Side-chain swaps in a nanobody against putative uridine kinase C227.14

A leucine on a helix of putative uridine kinase C227.14, from Schizosaccharomyces pombe, sits beside an arginine and about a turn from a lysine, putting a greasy side chain in charged company. This protein is the target, and the binder is a nanobody. Every structure and binding outcome here is predicted from modeled complexes, and none is measured.

Target sequence: MALQVDAPDVSSYDELYNRAVELLKHQQRVLIGLAGGPGSGKSTLCAILAKAWNERFGSEIVKIIPMDGFHYSLEELDRFDNPEKARALRGAEWTFDADLFYSLVRLMKKITDRELYAPSFDHAIGDPVVDDICVEPKNRILIFEGNYLLLNKPPWSDACKLYDIKAYLPVEHSVARARVAHRHLVSGLCATEEEAIERTDRNDMINLTFVEKNMVTPDIVLQQLRLKTVKTSSL

Starting nanobody: QWQLVESGGGLVQAGGSLRLSCTASGFTFSRYYMGWYRQTAGNEREWVAFITWGGKTTYADSVKGRFTISRDNAKNTVYLQMNSLKPEDTAVYYCAKIRYETSSFDYWGQGTPVTVSS

Backbone model:
């Protein structure tokens, strides 16, 4: 008798997959810009999709490039005109090196025949790690994911002209607020629930609203990830 | 405000060596790919080598094993050591900040000419 367990239902994203694969018939590399505000769950979704699509395709065709690696480092923020403000509002659009991000998107669109590297963000250190993500020619579908990927402001909006597919993952504000506040507690950024909620309202929820009011029109609006019951093969 | 200044070119016999330098100012050097390109008369600029933020290197097939790109982030300088030079390496060599499209001259120095005689 097969056991039934819950697993992510990736079939809700078949449209996105099918559009990307169709484009691969005509071009070496497909760029997906996947935006969602703080607390949308975009990083978790991208990880699940990459695993599922790579398994379906039979190779590592998908590579994820999180925008988090393009944070200005803490050392760089300390050189801003108001370092205390820059640190306090880290996560706002202007605390990311958008020019470097745009340069990388351009590079990976143009150069598909050699290894290139992107930075990542180490949450334990709280800072970027240079050259941590290797993009190889076999990585023909690149998913860039982050808060500001669809922002209608240069150079973010210039990067939008380079994405083959613009995807957006909306989230209800009450859900986002709860998720972000919880993350601030468990990460140790905030010591109490009251502090976590207050920081979320002063920073992350402002950033979420900013994204929602200032984004370009996406090609696809994604649904939140759902579970489905599947049968296991073992008994 | 951006400046890239190449130096070290010259005339050299086939089989010889040259070391090119490029000094950068006006940006946070350590956060960018740096590269070398070269151009012969009547042709488009050709990529030669890249070096990443953390010092990983990539080379064009035509120079692999003969050329070495390196960087000194404390001096804001990128180097191209060119060994076993061939007449076909004759070109004007350009340093570039790899931030935008590689064909943009706004991100290039004036170049340093290299002539390899047979």
């Amino acid at each position: 008798m097969a056991l039934q367990v819950d697993a992510p239902d990736v079939s809700s994203y078949d449209e996105l997959y099918n559009r990307a694969v169709e484009l691969l018939k005509h071009q070496q590399r497909v760029l997906i810009g996947l935006a969602g505000g703080p607390g949308s769950g975009k990083s978790t979704l991208c990880a699940i999709l990459a695993k599922a699509w790579n398994e379906r395709f039979g190779s590592e065709i998908v590579k994820i490039i999180p925008m988090d690696g393009f944070h200005y480092s803490l050392e760089e923020l300390d050189r801003f005109d108001n370092p205390e403000k820059a640190r306090a509002l880290r996560g706002a659009e202007w605390t990311f090196d958008a020019d470097l991000f745009y340069s990388l998107v351009r590079l990976m669109k143009k150069i598909t025949d050699r290894e290139l590297y992107a930075p990542s963000f180490d949450h334990a250190i709280g800072d970027p790690v240079v050259d941590d993500i290797c993009v190889e020619p076999k990585n023909r579908i690149l998913i860039f994911e982050g808060n500001y990927l669809l922002l209608n402001k240069p150079p973010w909006s210039d990067a939008c002209k380079l994405y083959d597919i613009k995807a957006y993952l909306p989230v209800e504000h009450s859900v986002a607020r709860a998720r972000v506040a919880h993350r601030h507690l468990v990460s140790g950024l905030c010591a109490t629930e009251e502090e976590a909620i207050e920081r979320t309202d002063r920073n992350d929820m402002i950033n979420l609203t900013f994204v929602e009011k200032n984004m370009v029109t996406p090609d696809i609006v994604l649904q939140q990830l759902r579970l489905k019951t599947v049968k296991t093969s073992s008994l | 405000q951006w400046q890239l200044v190449e130096s070290g070119g010259g005339l050299v016999q086939a089989g010889g060596s040259l070391r090119l330098s490029c000094t950068a100012s006006g940006f946070t050097f350590s956060r960018y790919y740096m590269g070398w390109y070269r151009q012969t008369a009547g042709n488009e600029r050709e990529w030669v080598a890249f070096i990443t933020w953390g010092g990983k290197t990539t080379y064009a097939d035509s120079v692999k094993g003969r050329f070495t790109i390196s960087r000194d982030n404390a001096k804001n300088t990128v180097y191209l050591q060119m060994n076993s030079l061939k007449p076909e390496d004759t070109a004007v060599y350009y340093c570039a900040k790899i931030r935008y499209e590689t064909s943009s001259f706004d991100y290039w120095g004036q170049g340093t000419p290299v002539t390899v005689s047979s």

Numbering runs sequentially along each chain, without an antibody scheme. All swaps are on the binder, and each mutant is built from the current lead, initially the starting design, which has no reliable placement on the target.

Modeling suggests that with K97→T/S103→G the binder fares as poorly as the start. These CDR3 swaps remove a positive charge and loosen the backbone, but the nanobody still finds no definite position. Neither is kept.

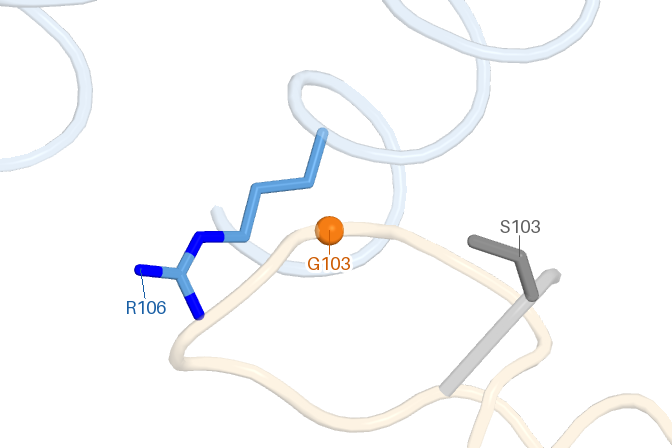
Binder S103→G near target R106, with the old binder laid onto the new pose, the old side chain gray, the new residue orange and the target blue. The close-ups each come from a single predicted structure, whose polar contacts are dashed; the text goes by what most predictions agree on, which may be fewer bonds.

With T102→P/S103→G, predicted binding is flat against the current lead. Proline restricts the CDR3 backbone while glycine frees it, a pairing that often suits turns. No trustworthy interface emerges, and the start remains the lead.

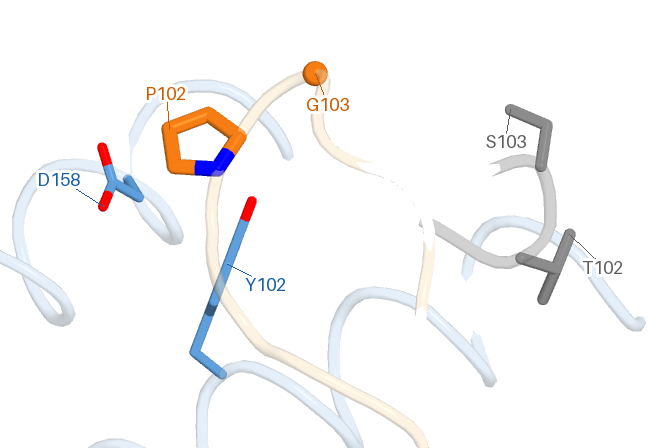
Binder T102→P/S103→G with target Y102 and D158, the old binder overlaid on the new pose.

For predicted binding, I98→L/S103→G is inconsequential. Leucine keeps this CDR3 position hydrophobic and moves the side chain's branch point. There are no dependable contacts to compare, and the swaps are dropped.

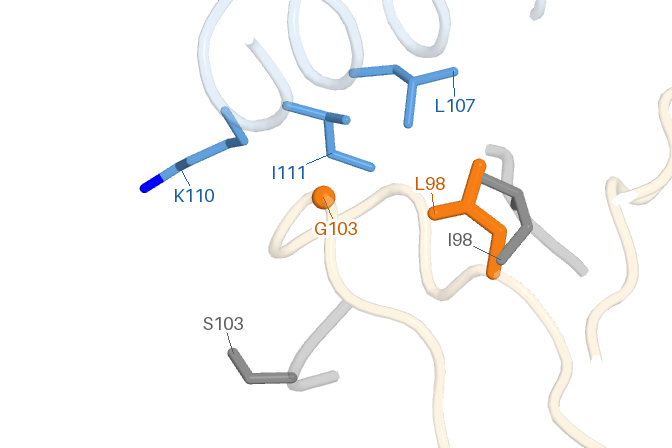
Binder I98→L/S103→G with target L107, K110 and I111.

The computed outlook for R99→V/S103→G is neutral. CDR3 trades a long cationic side chain for a small hydrophobic one, and the placement stays uncertain. Although it rates as poorly as the start, this mutant becomes the current lead, so both swaps carry forward.

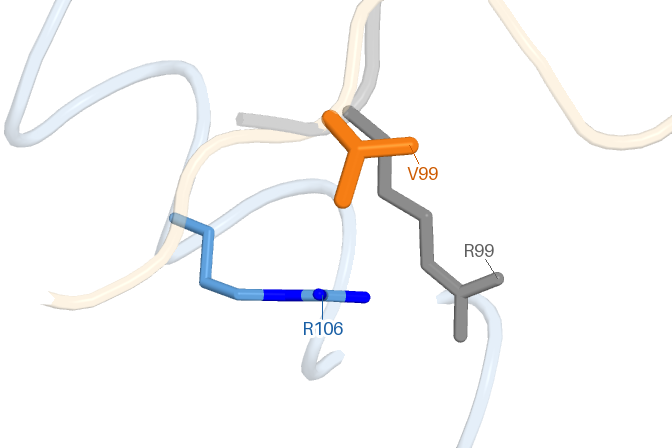
Binder R99→V near target R106, the old binder overlaid on the new pose.

Upon V99→R/S104→P, the modeled affinity stays just as poor. Restoring the arginine and stiffening CDR3 next to the new glycine does not settle the binder anywhere, and the current lead stands.

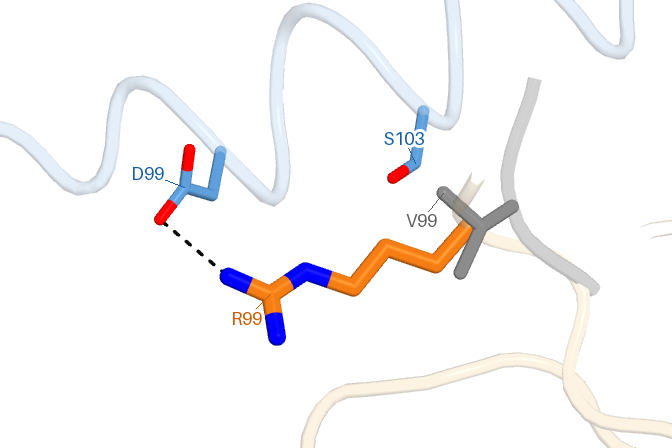
Binder V99→R with target D99 and S103, the old binder overlaid on the new pose.

With F50→W/V99→R, predicted binding is slightly up. CDR2 gains a larger aromatic ring as CDR3 regains its arginine. The complex is still too uncertain for contacts to explain the gain, and neither swap can take the credit alone. This becomes the current lead, differing from the start by W50 and G103.

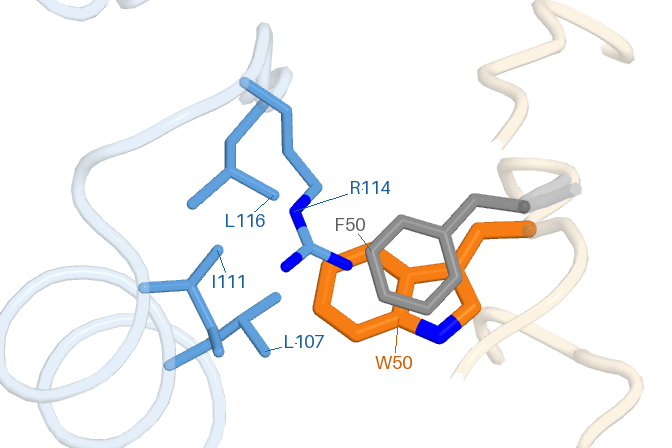
Binder F50→W with target L107, I111, R114 and L116.

W50→F/T52→S is harmful to predicted binding. Both CDR2 side chains shrink, with serine keeping threonine's hydroxyl but losing its methyl. Less nonpolar surface might matter, but neither design is placed well enough to tell. The mutant is set aside.

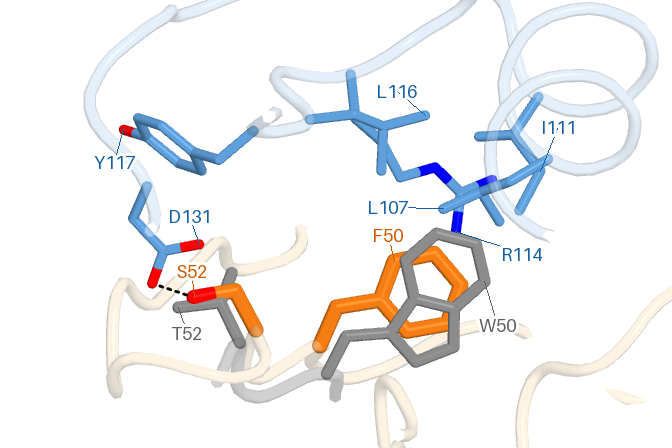
Binder W50→F/T52→S with target L107, R114, Y117 and D131 among the surrounding residues.

For W50→F/I98→V, the modeled binding outlook is negative. The smaller CDR2 ring now comes with a shorter hydrophobic side chain in CDR3. No reliable contacts account for the loss, and the current lead keeps W50 and I98.

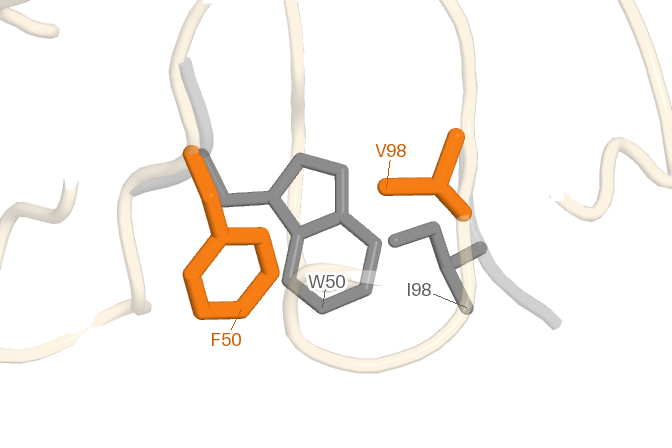
Binder W50→F/I98→V, the old binder overlaid on the new pose, with no target residue near enough to draw.

Modeling suggests that W50→F/I98→W costs the binder affinity. The placement remains unresolved, and the lead is unchanged. Shrinking and enlarging binder residue 98 have now both lost ground alongside W50→F, so the shared swap could be responsible, though it is not isolated.

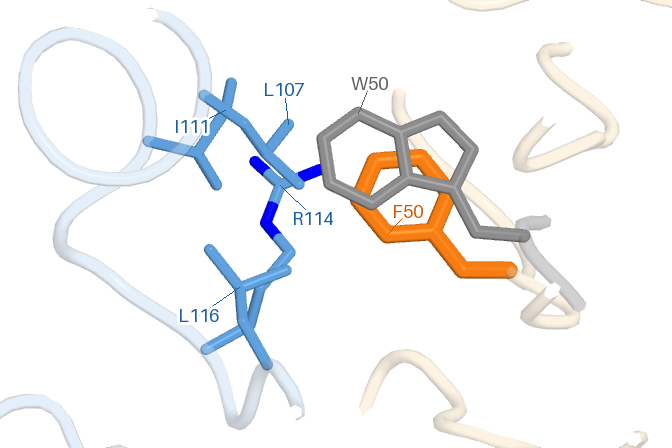
Binder W50→F with target L107, I111, R114 and L116.

With Q1→E/W50→F, predicted binding is far above the current lead, and a credible complex appears for the first time. Binder F50 in CDR2 rests against target R114, a loop arginine whose long stem and flat charged head both suit an aromatic partner. Elsewhere, binder I98 meets target L107, and binder R31 forms a salt bridge with target D97.

The new framework glutamate makes no consistent contact with the target, so contacts do not explain its role. An indirect effect of the negative charge is possible. Phenylalanine at position 50 is evidently compatible with a good prediction, which cautions against blaming it alone for the earlier losses. Both swaps carry forward into the new current lead.

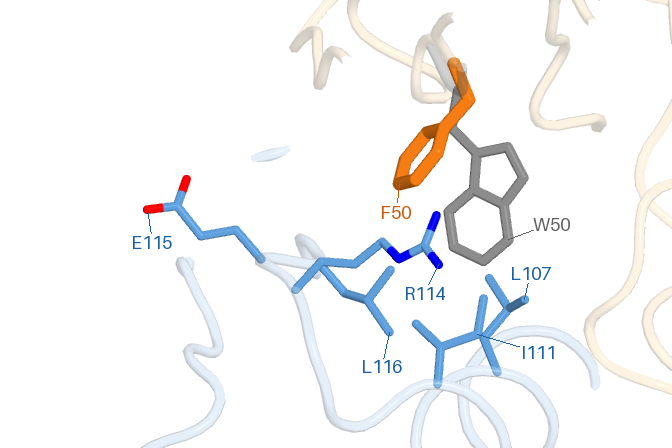
Binder W50→F with target L107, I111, R114, E115 and L116.

E1→Q/R99→Y is very harmful to predicted binding. Neither binder E1 nor R99 in CDR3 has a steady partner on the target, yet the defined complex disappears when both become neutral. No direct contact of theirs explains the drop, and the mutant is discarded.

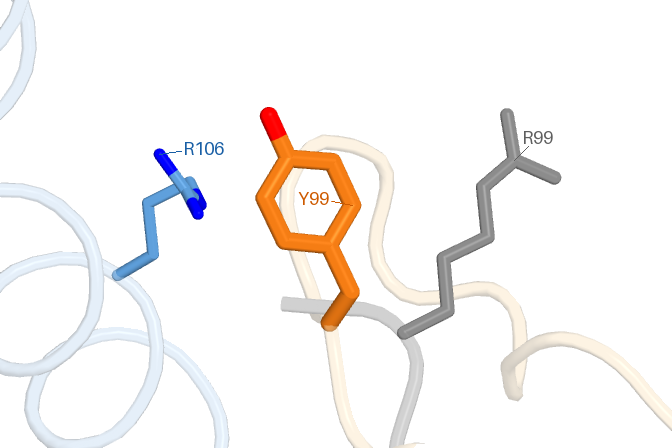
Binder R99→Y near target R106.

The computed outlook for E1→Q/I98→Y is strongly negative. In the current lead, binder I98 lies against target L107, a natural match of two aliphatic side chains, whereas the mutant has no dependable placement. Tyrosine may be too bulky or polar there, but losing E1 could equally explain the result. The lead stays.

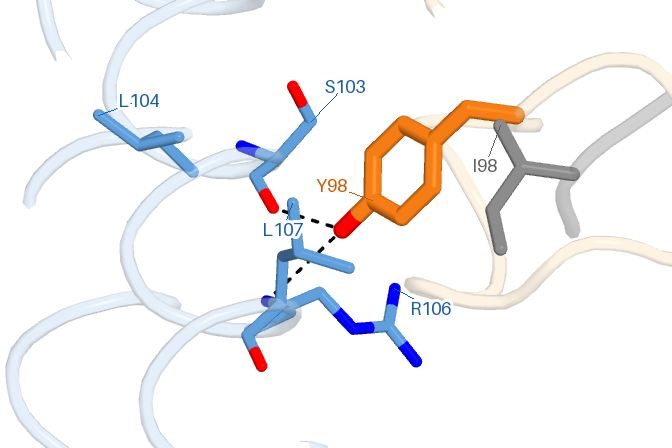
Binder I98→Y with target S103, L104, R106 and L107.

Upon E1→Q/R31→K, the binder loses much of its modeled affinity. Binder R31 in CDR1 pairs with target D97 and leans on target L100, and the mutant has no settled interface. Lysine keeps the charge but lacks arginine's broad hydrogen-bonding head, which might matter here, although the framework swap confounds that reading. Neither swap is kept.

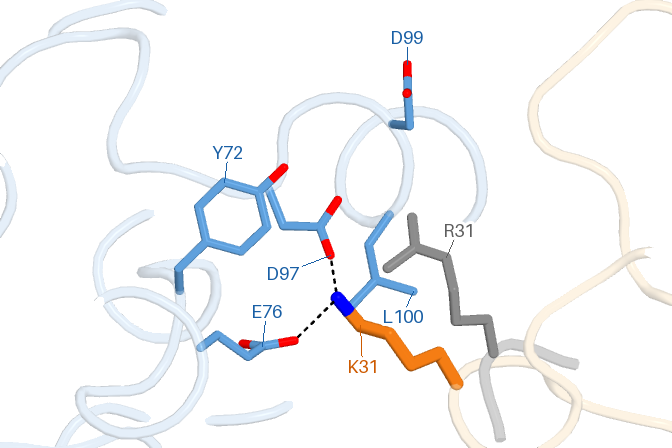
Binder R31→K with target Y72, E76, D97, D99 and L100.

With E1→Q/I98→M, predicted binding is far down against the current lead. Methionine is hydrophobic but more flexible than isoleucine, and might sit less snugly on target L107. The defined complex is lost again, and the mutant is dropped. Since mild and drastic partner swaps fare alike whenever E1→Q is present, losing the glutamate is the simplest inference.

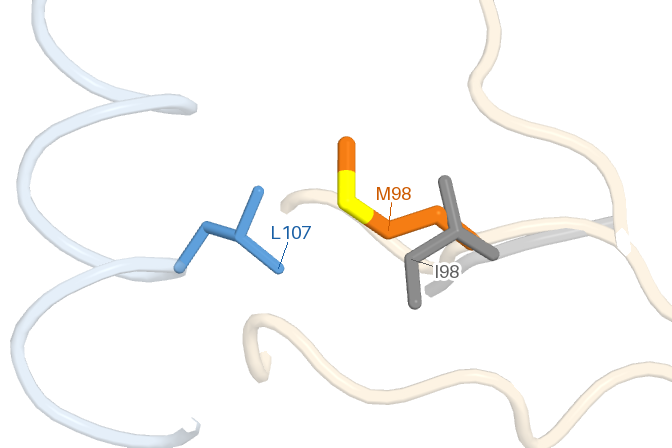
Binder I98→M beside target L107.

The best design overall is the Q1→E/W50→F mutant, which differs from the start only by Q1→E/S103→G. Its predicted binding is far better than the start's, and its modeled interface is moderately confident.

Final nanobody: EWQLVESGGGLVQAGGSLRLSCTASGFTFSRYYMGWYRQTAGNEREWVAFITWGGKTTYADSVKGRFTISRDNAKNTVYLQMNSLKPEDTAVYYCAKIRYETGSFDYWGQGTPVTVSS

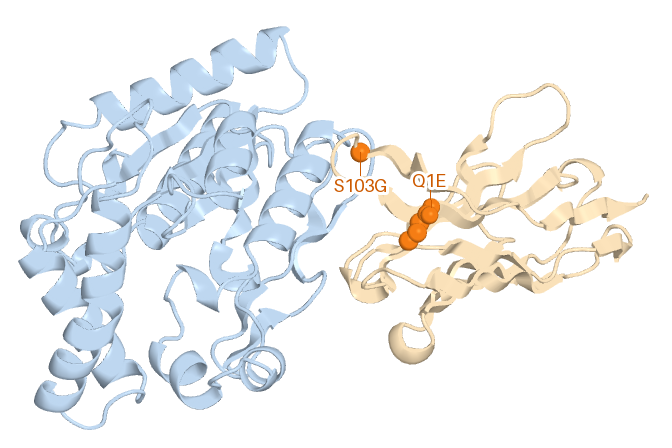
The whole final complex, with the target pale blue, the binder pale orange and the changed residues of Q1→E/S103→G as orange spheres.

For this target, the predictions favor aromatic and aliphatic side chains over the leucine-rich helix. Binder Y33, I98 and Y100 gather around target L107, with Y100 also touching target S103 and R106, while binder W53 covers target F70, L100 and L104. Complementary charges accompany that patch, binder R31 for target D97 and binder E101 for target R106.

Along the neighboring loops and strand, the models favor an aromatic ring at binder position 50 against target R114, and the long side chain of binder K56 against target Y117 and D131. That aspartate also takes hydrogen bonds from binder T52 and the backbone of binder G54 and G55, which argues for preserving the shape of this CDR2 turn.

The predictions also favor glutamate at binder position 1, which is unique to the one well-placed design, though never tested alone. Binder G103 accompanies it without any demonstrated benefit of its own. Avoid returning position 1 to glutamine, and treat swaps at binder positions 31, 52, 98 and 99 as unproven, since each comes paired with another change.